Mutations in a nanobody designed against ribosomal protein uS10

The target was small ribosomal subunit protein uS10 from Verrucomicrobiota incertae sedis.

Target sequence: MENSNLSKLKNKIRIILRSYHYKNIIEAVNNIMSIAFKTGSVFKGPVPLPVIKKKFAVNRSPHSDKESMDIFEIRIYKRLLDIIQPSPSTVDELKKLNLSSGVDINIII

Starting nanobody (VHH), numbered sequentially along the chain: EVQLVESGGGLVQAGESLRLSCAASGSLFKFWFAGWYRQPPGKQREGVAAILLGTDIEYAESVKGRFAISKANAKNTVYLQMNSLRPEDTAVYYCKVDIDSPVYWGQGTQVTVSS

Co-folded model of the target and the binder:
């Protein structure tokens, strides 16, 4: 009983995705879910983590003599997804996964 | 706490159709994933059909063109329409739904296809 539960916990992969691009992170999440689904692995999530917003005031001086400042906002989207008892084929497919540029993947075991 | 209730399974002849339903009790929800899995006799559980984020749909290659997954958000229900059934589709079918926090599985419904 306890050994079975410990093995189950030991065989969990946690995936954290980060991106500045909302559409890219959604595509990445769908790709990972598709891989897990097709290879028979169980997963939890995706869980949207808090969006980090950073604002910058930038003095843009176009040739037209504009004096107003532009306000830029950078958003960092994060998603968390756990794959439970990943099969060897799930791991192999995840290693082959090519995410869109601008998506950072962090895998925690 | 959400509970999932599958229904619609049974015994059918090859070539016939069945429609499985998975009704979620309790709350209004948006789910991140909803899918059907099956476990054939003596085999590992395998994925059948899923609705992903952005309404993307995935099917196992063996059921593509024959099965259709859908959802009715107003009823908190996910459906699996199974057409042109074959004896190899015989399995216990489970639904799985991921909502904000915990993953929910149904208890399973038996589908038996005789030749």
């Amino acid at each position: 009983m306890e050994n079975s539960n410990l093995s189950k916990l030991k065989n969990k992969i946690r995936i954290i995705l980060r991106s500045y691009h909302y559409k890219n992170i959604i595509e990445a999440v769908n790709n990972i879910m598709s891989i897990a689904f097709k290879t028979g692995s169980v997963f939890k999530g995706p869980v949207p983590l808090p969006v980090i917003k950073k604002k910058f005031a930038v003095n843009r001086s176009p040739h037209s003599d504009k004096e107003s400042m532009d306000i830029f906002e950078i958003r960092i989207y994060k998603r968390l997804l756990d794959i439970i008892q990943p099969s060897p084929s799930t791991v192999d497919e995840l290693k082959k996964l090519n995410l869109s540029s601008g998506v950072d993947i962090n895998i925690i075991i | 706490e959400v509970q999932l209730v599958e229904s619609g399974g049974g015994l059918v002849q090859a070539g016939e159709s069945l429609r499985l339903s998975c009704a979620a009790s309790g709350s209004l929800f948006k789910f991140w994933f909803a899918g059907w899995y099956r476990q054939p006799p003596g085999k590992q559980r395998e994925g059948v059909a899923a609705i992903l984020l952005g309404t993307d749909i995935e099917y196992a290659e063996s059921v593509k063109g024959r099965f259709a997954i859908s959802k009715a958000n107003a009823k908190n229900t996910v459906y699996l329409q199974m057409n042109s059934l074959r004896p190899e589709d015989t399995a216990v079918y489970y639904c799985k739904v991921d909502i904000d926090s915990p993953v929910y599985w149904g208890q399973g419904t038996q589908v038996t296809v005789s030749s």

Every structure and binding outcome described here was computed, and none was measured.

L52N in CDR2 of the binder was expected to lower affinity for the target relative to the starting design. Neither nanobody could be placed on the target with confidence, so contacts could not explain the result. The mutation exchanged a hydrophobic side chain for a polar amide of similar size, which may have removed useful nonpolar surface. The starting design remained the running best.

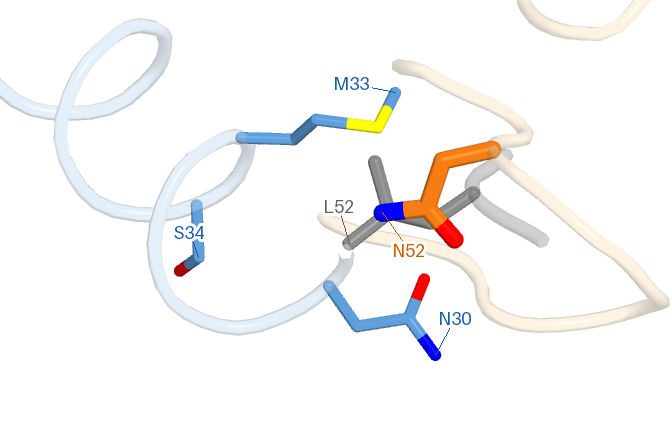
L52N with target Asn30, Met33 and Ser34, showing the old side chain in gray, the new one in orange and target residues in blue. Throughout, dashed lines are the polar contacts of just the one model drawn; the text goes by what most predictions agree on, which may be fewer bonds.

The predicted affinity conferred by A50N, also in CDR2, trailed that of the running best. Asparagine is larger than alanine and needs hydrogen-bond partners if buried. Either property could have been unfavorable, but there was no reliable model of the complex in which to check. The binder kept Ala50.

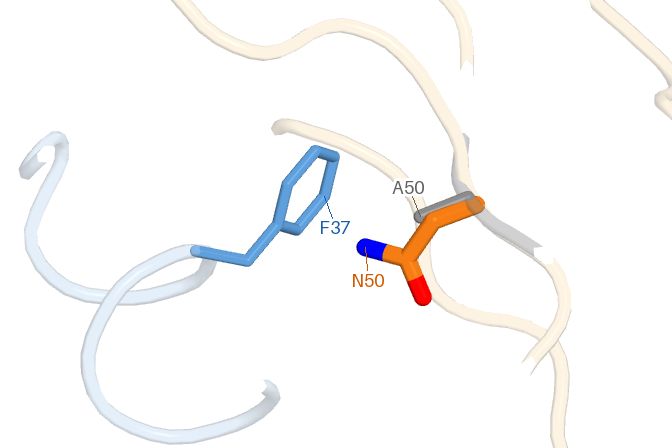
A50N with target Phe37.

Once K96I was introduced into CDR3, the nanobody became a weaker binder in the prediction. A long, flexible, positively charged side chain gave way to a branched hydrocarbon unable to form hydrogen bonds. The binding geometry remained uncertain, leaving the cause of the loss open, and Lys96 was retained.

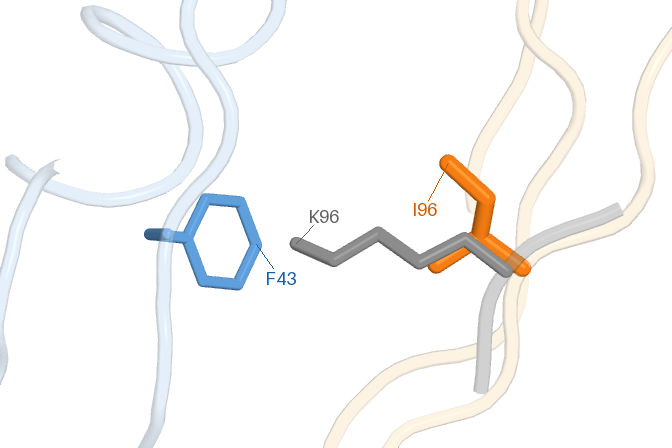
K96I with target Phe43.

The computed outcome of L53V in CDR2 was essentially no change in engagement of the target. Valine shortened the side chain while preserving its aliphatic character. Neither version had a dependable orientation on the target, and the mutation was not carried forward.

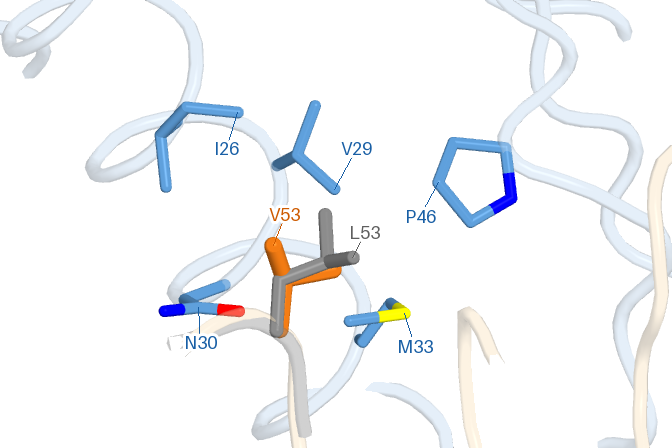
L53V with target Ile26, Val29, Asn30, Met33 and Pro46.

What L52F did to predicted binding was weaken it. The complex was again too uncertain for contacts to be assigned. Because phenylalanine is hydrophobic and still fared worse than leucine, size or shape probably mattered at binder position 52 in addition to polarity. Leu52 stayed.

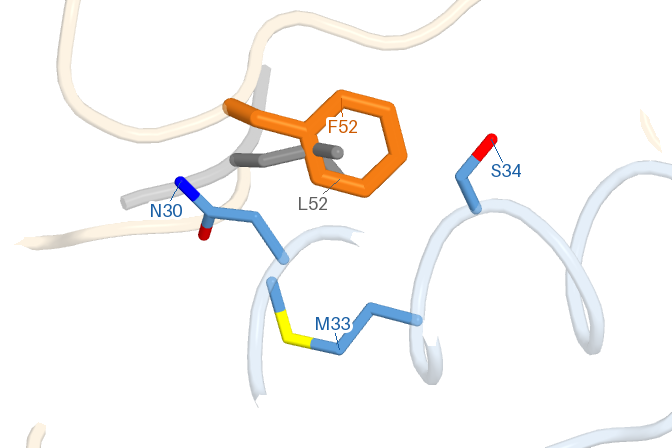
L52F with target Asn30, Met33 and Ser34.

E58T in CDR2 was expected to raise affinity for the target. Whereas the Glu58 binder had no well-defined placement, this design settled into one, with Thr58 hydrogen-bonding to target Ser34 and lying against target Phe37, both on a helix. Threonine offers a hydroxyl and a methyl group on a short side chain, which plausibly suited this mixed polar and aromatic patch better than a longer, charged glutamate. The E58T design became the running best.

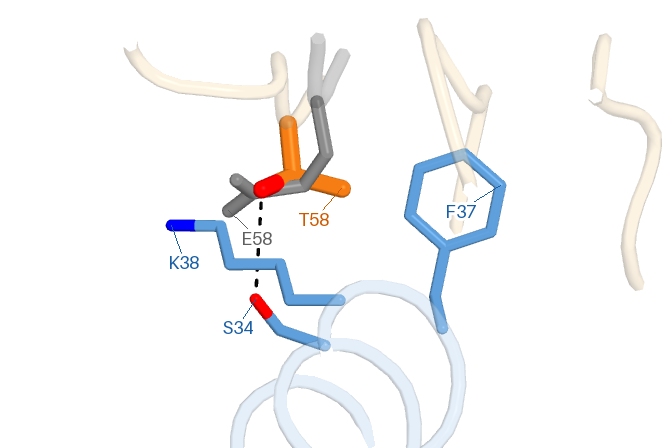
E58T with target Ser34, Phe37 and Lys38.

The modelled affinity conferred by F33M in CDR1 fell far below that of the running best. Binder Phe33 had rested against target Met33, Phe37 and Phe43, a hydrophobic patch spanning helix and strand. With methionine in its place, the nanobody could no longer be positioned reliably. A flexible chain apparently could not substitute for the broad, rigid ring, and Phe33 was kept.

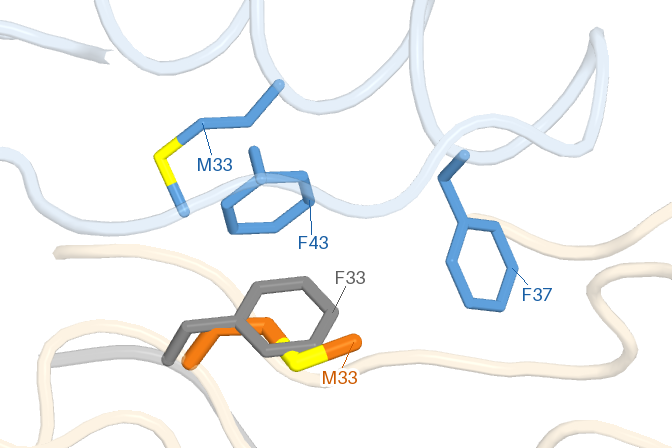
F33M with target Met33, Phe37 and Phe43.

With L52I introduced, the nanobody was predicted to become a much weaker binder. Leu52 had packed against the target helix at Asn30 and Met33, whereas the isoleucine variant gave no trustworthy complex. The two side chains are isomers, with isoleucine branching closer to the backbone, so the loss suggested a strict requirement for shape. The mutation was discarded.

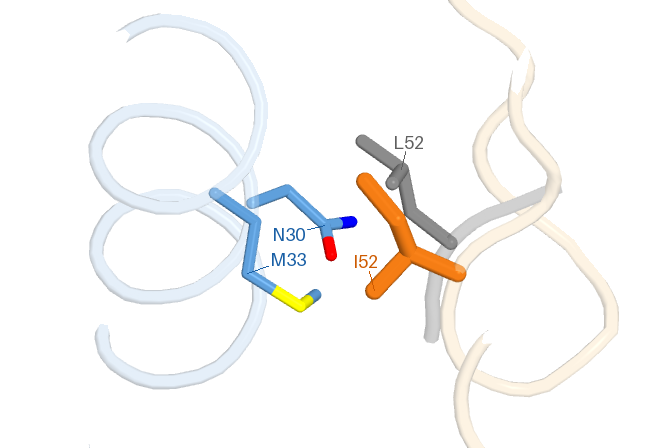
L52I, with the variant laid onto the earlier design's pose, beside target Asn30 and Met33.

For K96V, the predicted outcome was little or no change in engagement of the target. Binder Lys96 had formed a hydrogen bond to the backbone of target Phe43, while Val96 only grazed target Val42, and the nanobody shifted on the target. Binder Phe33 gained contact with target Val42, and framework Tyr37 met target Gly40 and hydrogen-bonded to the backbone of target Ser41. In exchange, binder Trp32 left target Pro46 and Pro48, and binder Phe33 left target Met33. These gains and losses may have roughly cancelled. The running best kept Lys96.

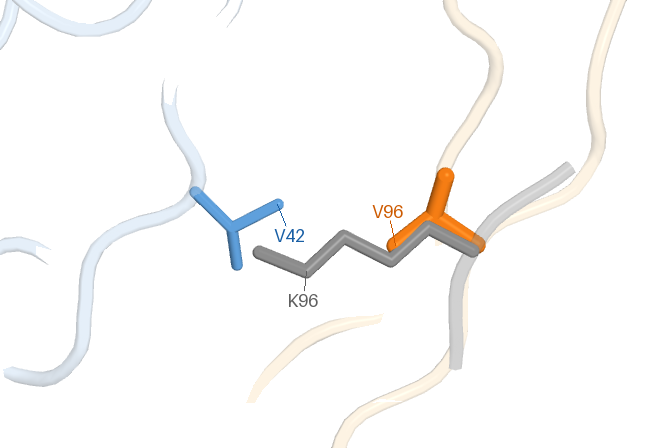
K96V, with the old binder laid onto the new pose, beside target Val42.

The effect of W32T in CDR1 was to strengthen predicted binding. Binder Trp32 had stretched along a target loop, touching Pro46, Val47 and Pro48, whereas Thr32 touched only Pro46. The smaller footprint did not itself explain the gain. One possibility was that the bulky indole fitted awkwardly against this proline-containing loop and that threonine let the neighboring binder residues sit more comfortably. W32T joined E58T in the running best.

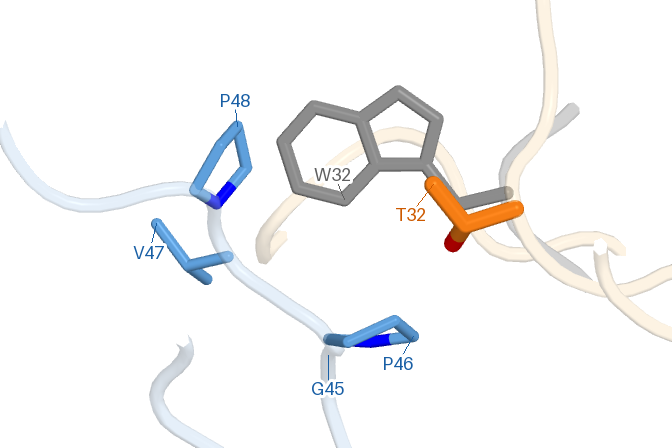
W32T with target Gly45, Pro46, Val47 and Pro48.

T58W in the binder was expected to lower affinity for the target sharply. In the model of the running best, Thr58 lay against target Phe37, although its hydrogen bond to target Ser34 was not evident. Trp58 kept the Phe37 contact and also reached target Lys38, but binder Thr32 lost contact with target Pro46. The large ring may have nudged the nanobody out of position, so that extra contact on the helix came at a cost on the loop. Thr58 was retained.

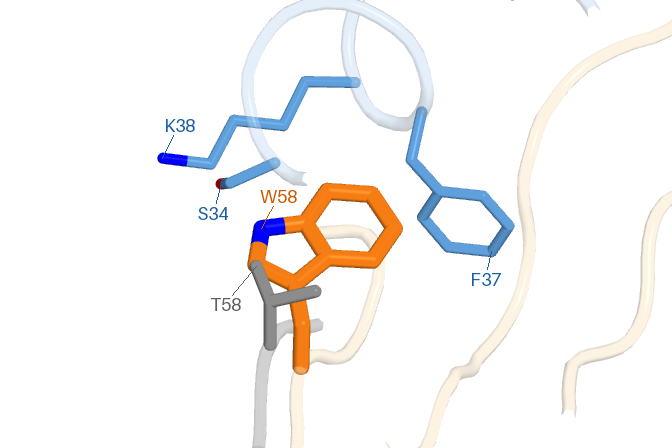
T58W with target Ser34, Phe37 and Lys38.

The computed affinity conferred by T58Q fell short of that of the running best. Gln58 contacted target Phe37 as threonine had, but other CDR2 contacts changed. Binder Leu52 gained target Ser34, while binder Leu53 lost target Val29 and binder Asp56 lost its hydrogen bond to target Asn30. Together with the glutamate and tryptophan results, this suggested that a compact residue at position 58 helped seat CDR2 on the helix. The running best was unchanged.

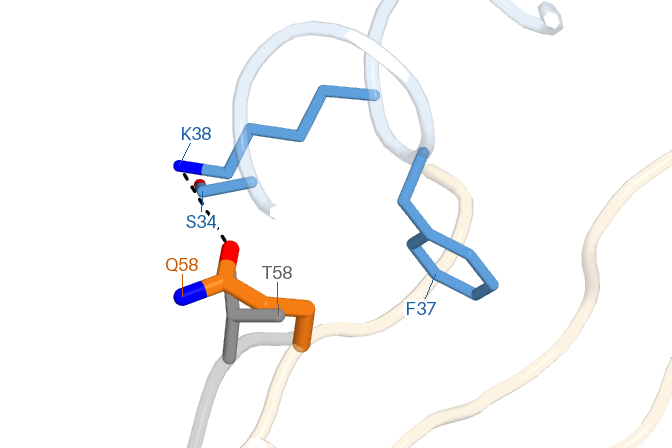
T58Q with target Ser34, Phe37 and Lys38.

Once F33W was introduced, the nanobody was modelled as a weaker binder. Like phenylalanine, Trp33 touched target Met33 and Phe43, and it added a hydrogen bond to the backbone of target Gly45. However, it gave up target Phe37, and binder Thr32 separated from target Pro46. The larger ring seemed to fit the hydrophobic patch less well, a cost that the new hydrogen bond did not repay. The mutation was not adopted.

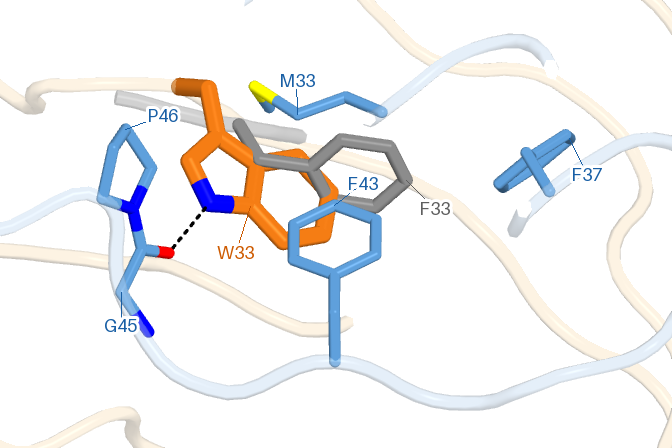
F33W with target Met33, Phe37, Phe43, Gly45 and Pro46.

The outcome of F33M, now in the design carrying W32T, was a large predicted loss of target engagement. The packing of binder Phe33 against target Met33, Phe37 and Phe43 again gave way to a complex too uncertain to interpret. The preference for phenylalanine over methionine thus held whether binder position 32 was large or small, and Phe33 remained.

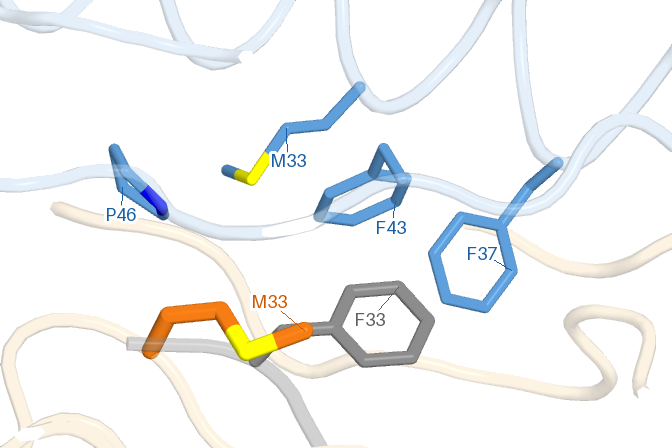
F33M with target Met33, Phe37, Phe43 and Pro46.

What F33I did to computed binding was weaken it. Binder Ile33 still touched target Met33 and picked up target Pro46, but it reached neither Phe37 nor Phe43 of the target, and binder Thr32 lost its own contact with Pro46. Methionine, tryptophan and isoleucine are all hydrophobic, so their shared shortfall suggested that this site favored an aromatic ring of phenylalanine's dimensions. The mutation was set aside.

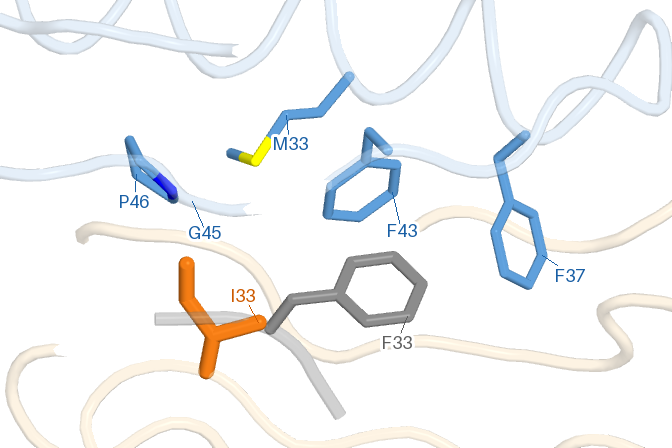
F33I with target Met33, Phe37, Phe43, Gly45 and Pro46.

D98L in CDR3 was expected to reduce affinity for the target. Binder Asp98 had made only glancing contact with target Phe43, Lys44 and Gly45, where a strand runs into a loop. Leu98 pressed against Gly45, but glycine presents mostly backbone, and a hydrocarbon may have covered polar groups there without offering them a partner. The running best kept Asp98.

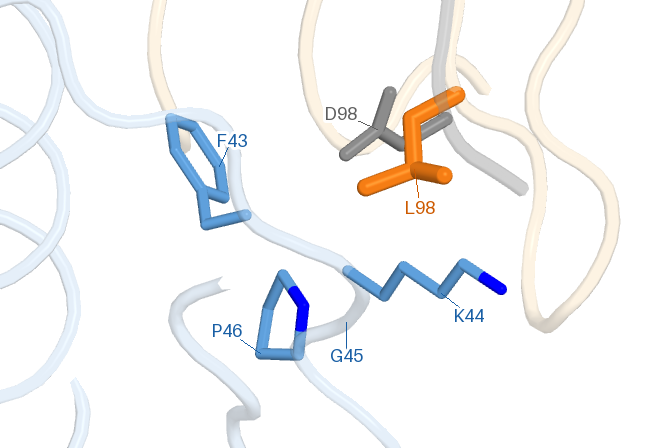
D98L with target Phe43, Lys44, Gly45 and Pro46.

The predicted affinity conferred by L53F trailed that of the running best. Binder Leu53 had nestled among target Ile26, Val29, Met33 and Pro46. Phe53 preserved the hydrogen bond from its own backbone to target Asn30, but its packing was confined to Ile26. The larger, flat ring probably could not settle where leucine had, and Leu53 was retained.

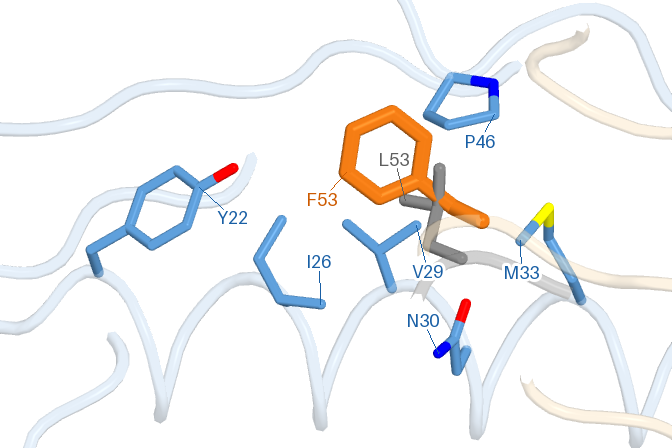
L53F with target Tyr22, Ile26, Val29, Asn30, Met33 and Pro46.

Once D98N was introduced, the nanobody was predicted to become a far tighter binder. Where Asp98 had merely brushed the target, Asn98 hydrogen-bonded to the backbone of target Phe43 and Gly45. Asparagine is nearly the same size as aspartate, but it is neutral and can donate hydrogen bonds to backbone carbonyls. Neither a carboxylate nor a leucine side chain can do so, which offered a likely explanation for the preference. Binder Leu53 lost contact with target Met33, evidently a tolerable cost. D98N was added to the running best.

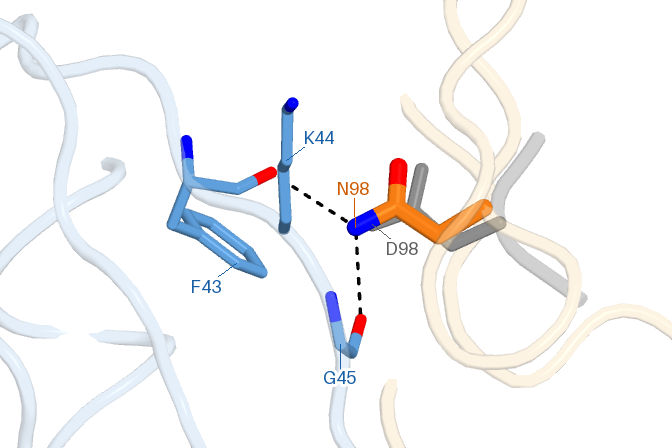
D98N with target Phe43, Lys44 and Gly45.

The modelled outcome of L52R for engagement of the target was a severe loss. Binder Leu52 had lain against target Asn30 and Met33. Arg52 hydrogen-bonded to the backbone of target Asn30 and touched target Met33 and Ser34, while binder Thr58 gained target Lys38. The adjacent binder Leu53, however, lost its packing with target Val29 and Pro46 and its backbone hydrogen bond to Asn30. Accommodating the long, charged side chain appeared to dislodge this neighbor, and the mutation was rejected.

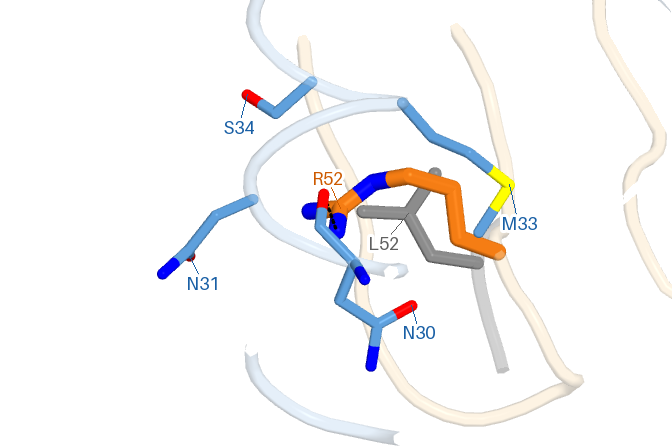
L52R with target Asn30, Asn31, Met33 and Ser34.

The best design overall carried W32T, E58T and D98N. It was predicted to bind far better than the starting nanobody, although confidence in its modelled interface was only moderate.

Final sequence: EVQLVESGGGLVQAGESLRLSCAASGSLFKFTFAGWYRQPPGKQREGVAAILLGTDITYAESVKGRFAISKANAKNTVYLQMNSLRPEDTAVYYCKVNIDSPVYWGQGTQVTVSS

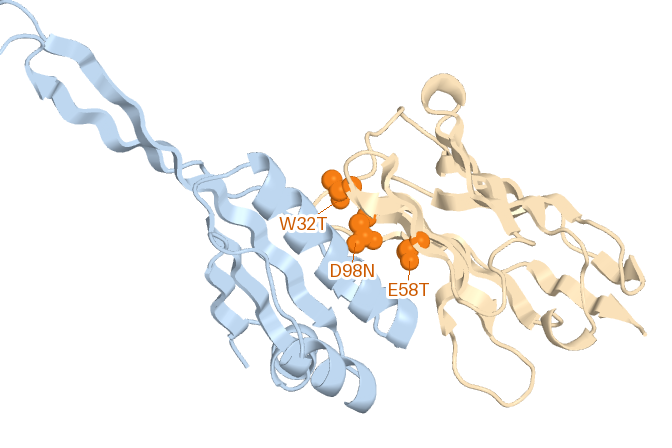
The whole final complex, with the target in pale blue, the binder in pale orange and the side chains that differ from the start as orange spheres.

Taken together, the predictions favored a closely fitted hydrophobic center with small, neutral polar residues around it. Binder Phe33 covered target Met33, Phe37 and Phe43, and every replacement tried was worse. Binder Leu52 and Leu53 lay along the target helix. Leucine outperformed polar, charged, aromatic and beta-branched alternatives at position 52, while position 53 favored an aliphatic residue, with valine tolerated in the starting design. Binder Tyr37, Ala50 and Thr58 gathered around target Phe37, with compact side chains preferred at positions 50 and 58. Binder Thr58 and Asp56 also hydrogen-bonded to target Ser34 and Asn30, respectively.

Along the target strand and the loop after it, the predictions favored partners for exposed backbone. Binder Asn98 supplied an amide for target Phe43 and Gly45, supported by binder Lys96, which valine could replace with a shift in pose, and by the backbone of binder Asp100. Binder Val103 and Trp105 rested on target Lys44 and Val42, respectively, but were never varied. Beside target Pro46, threonine was preferred to tryptophan at binder position 32. The choices to avoid in the binder, on these predictions, were aspartate or leucine at position 98, loss of the phenyl ring at 33, and added bulk at 32, 33, 50, 52, 53 or 58, even where a larger side chain made new contacts of its own.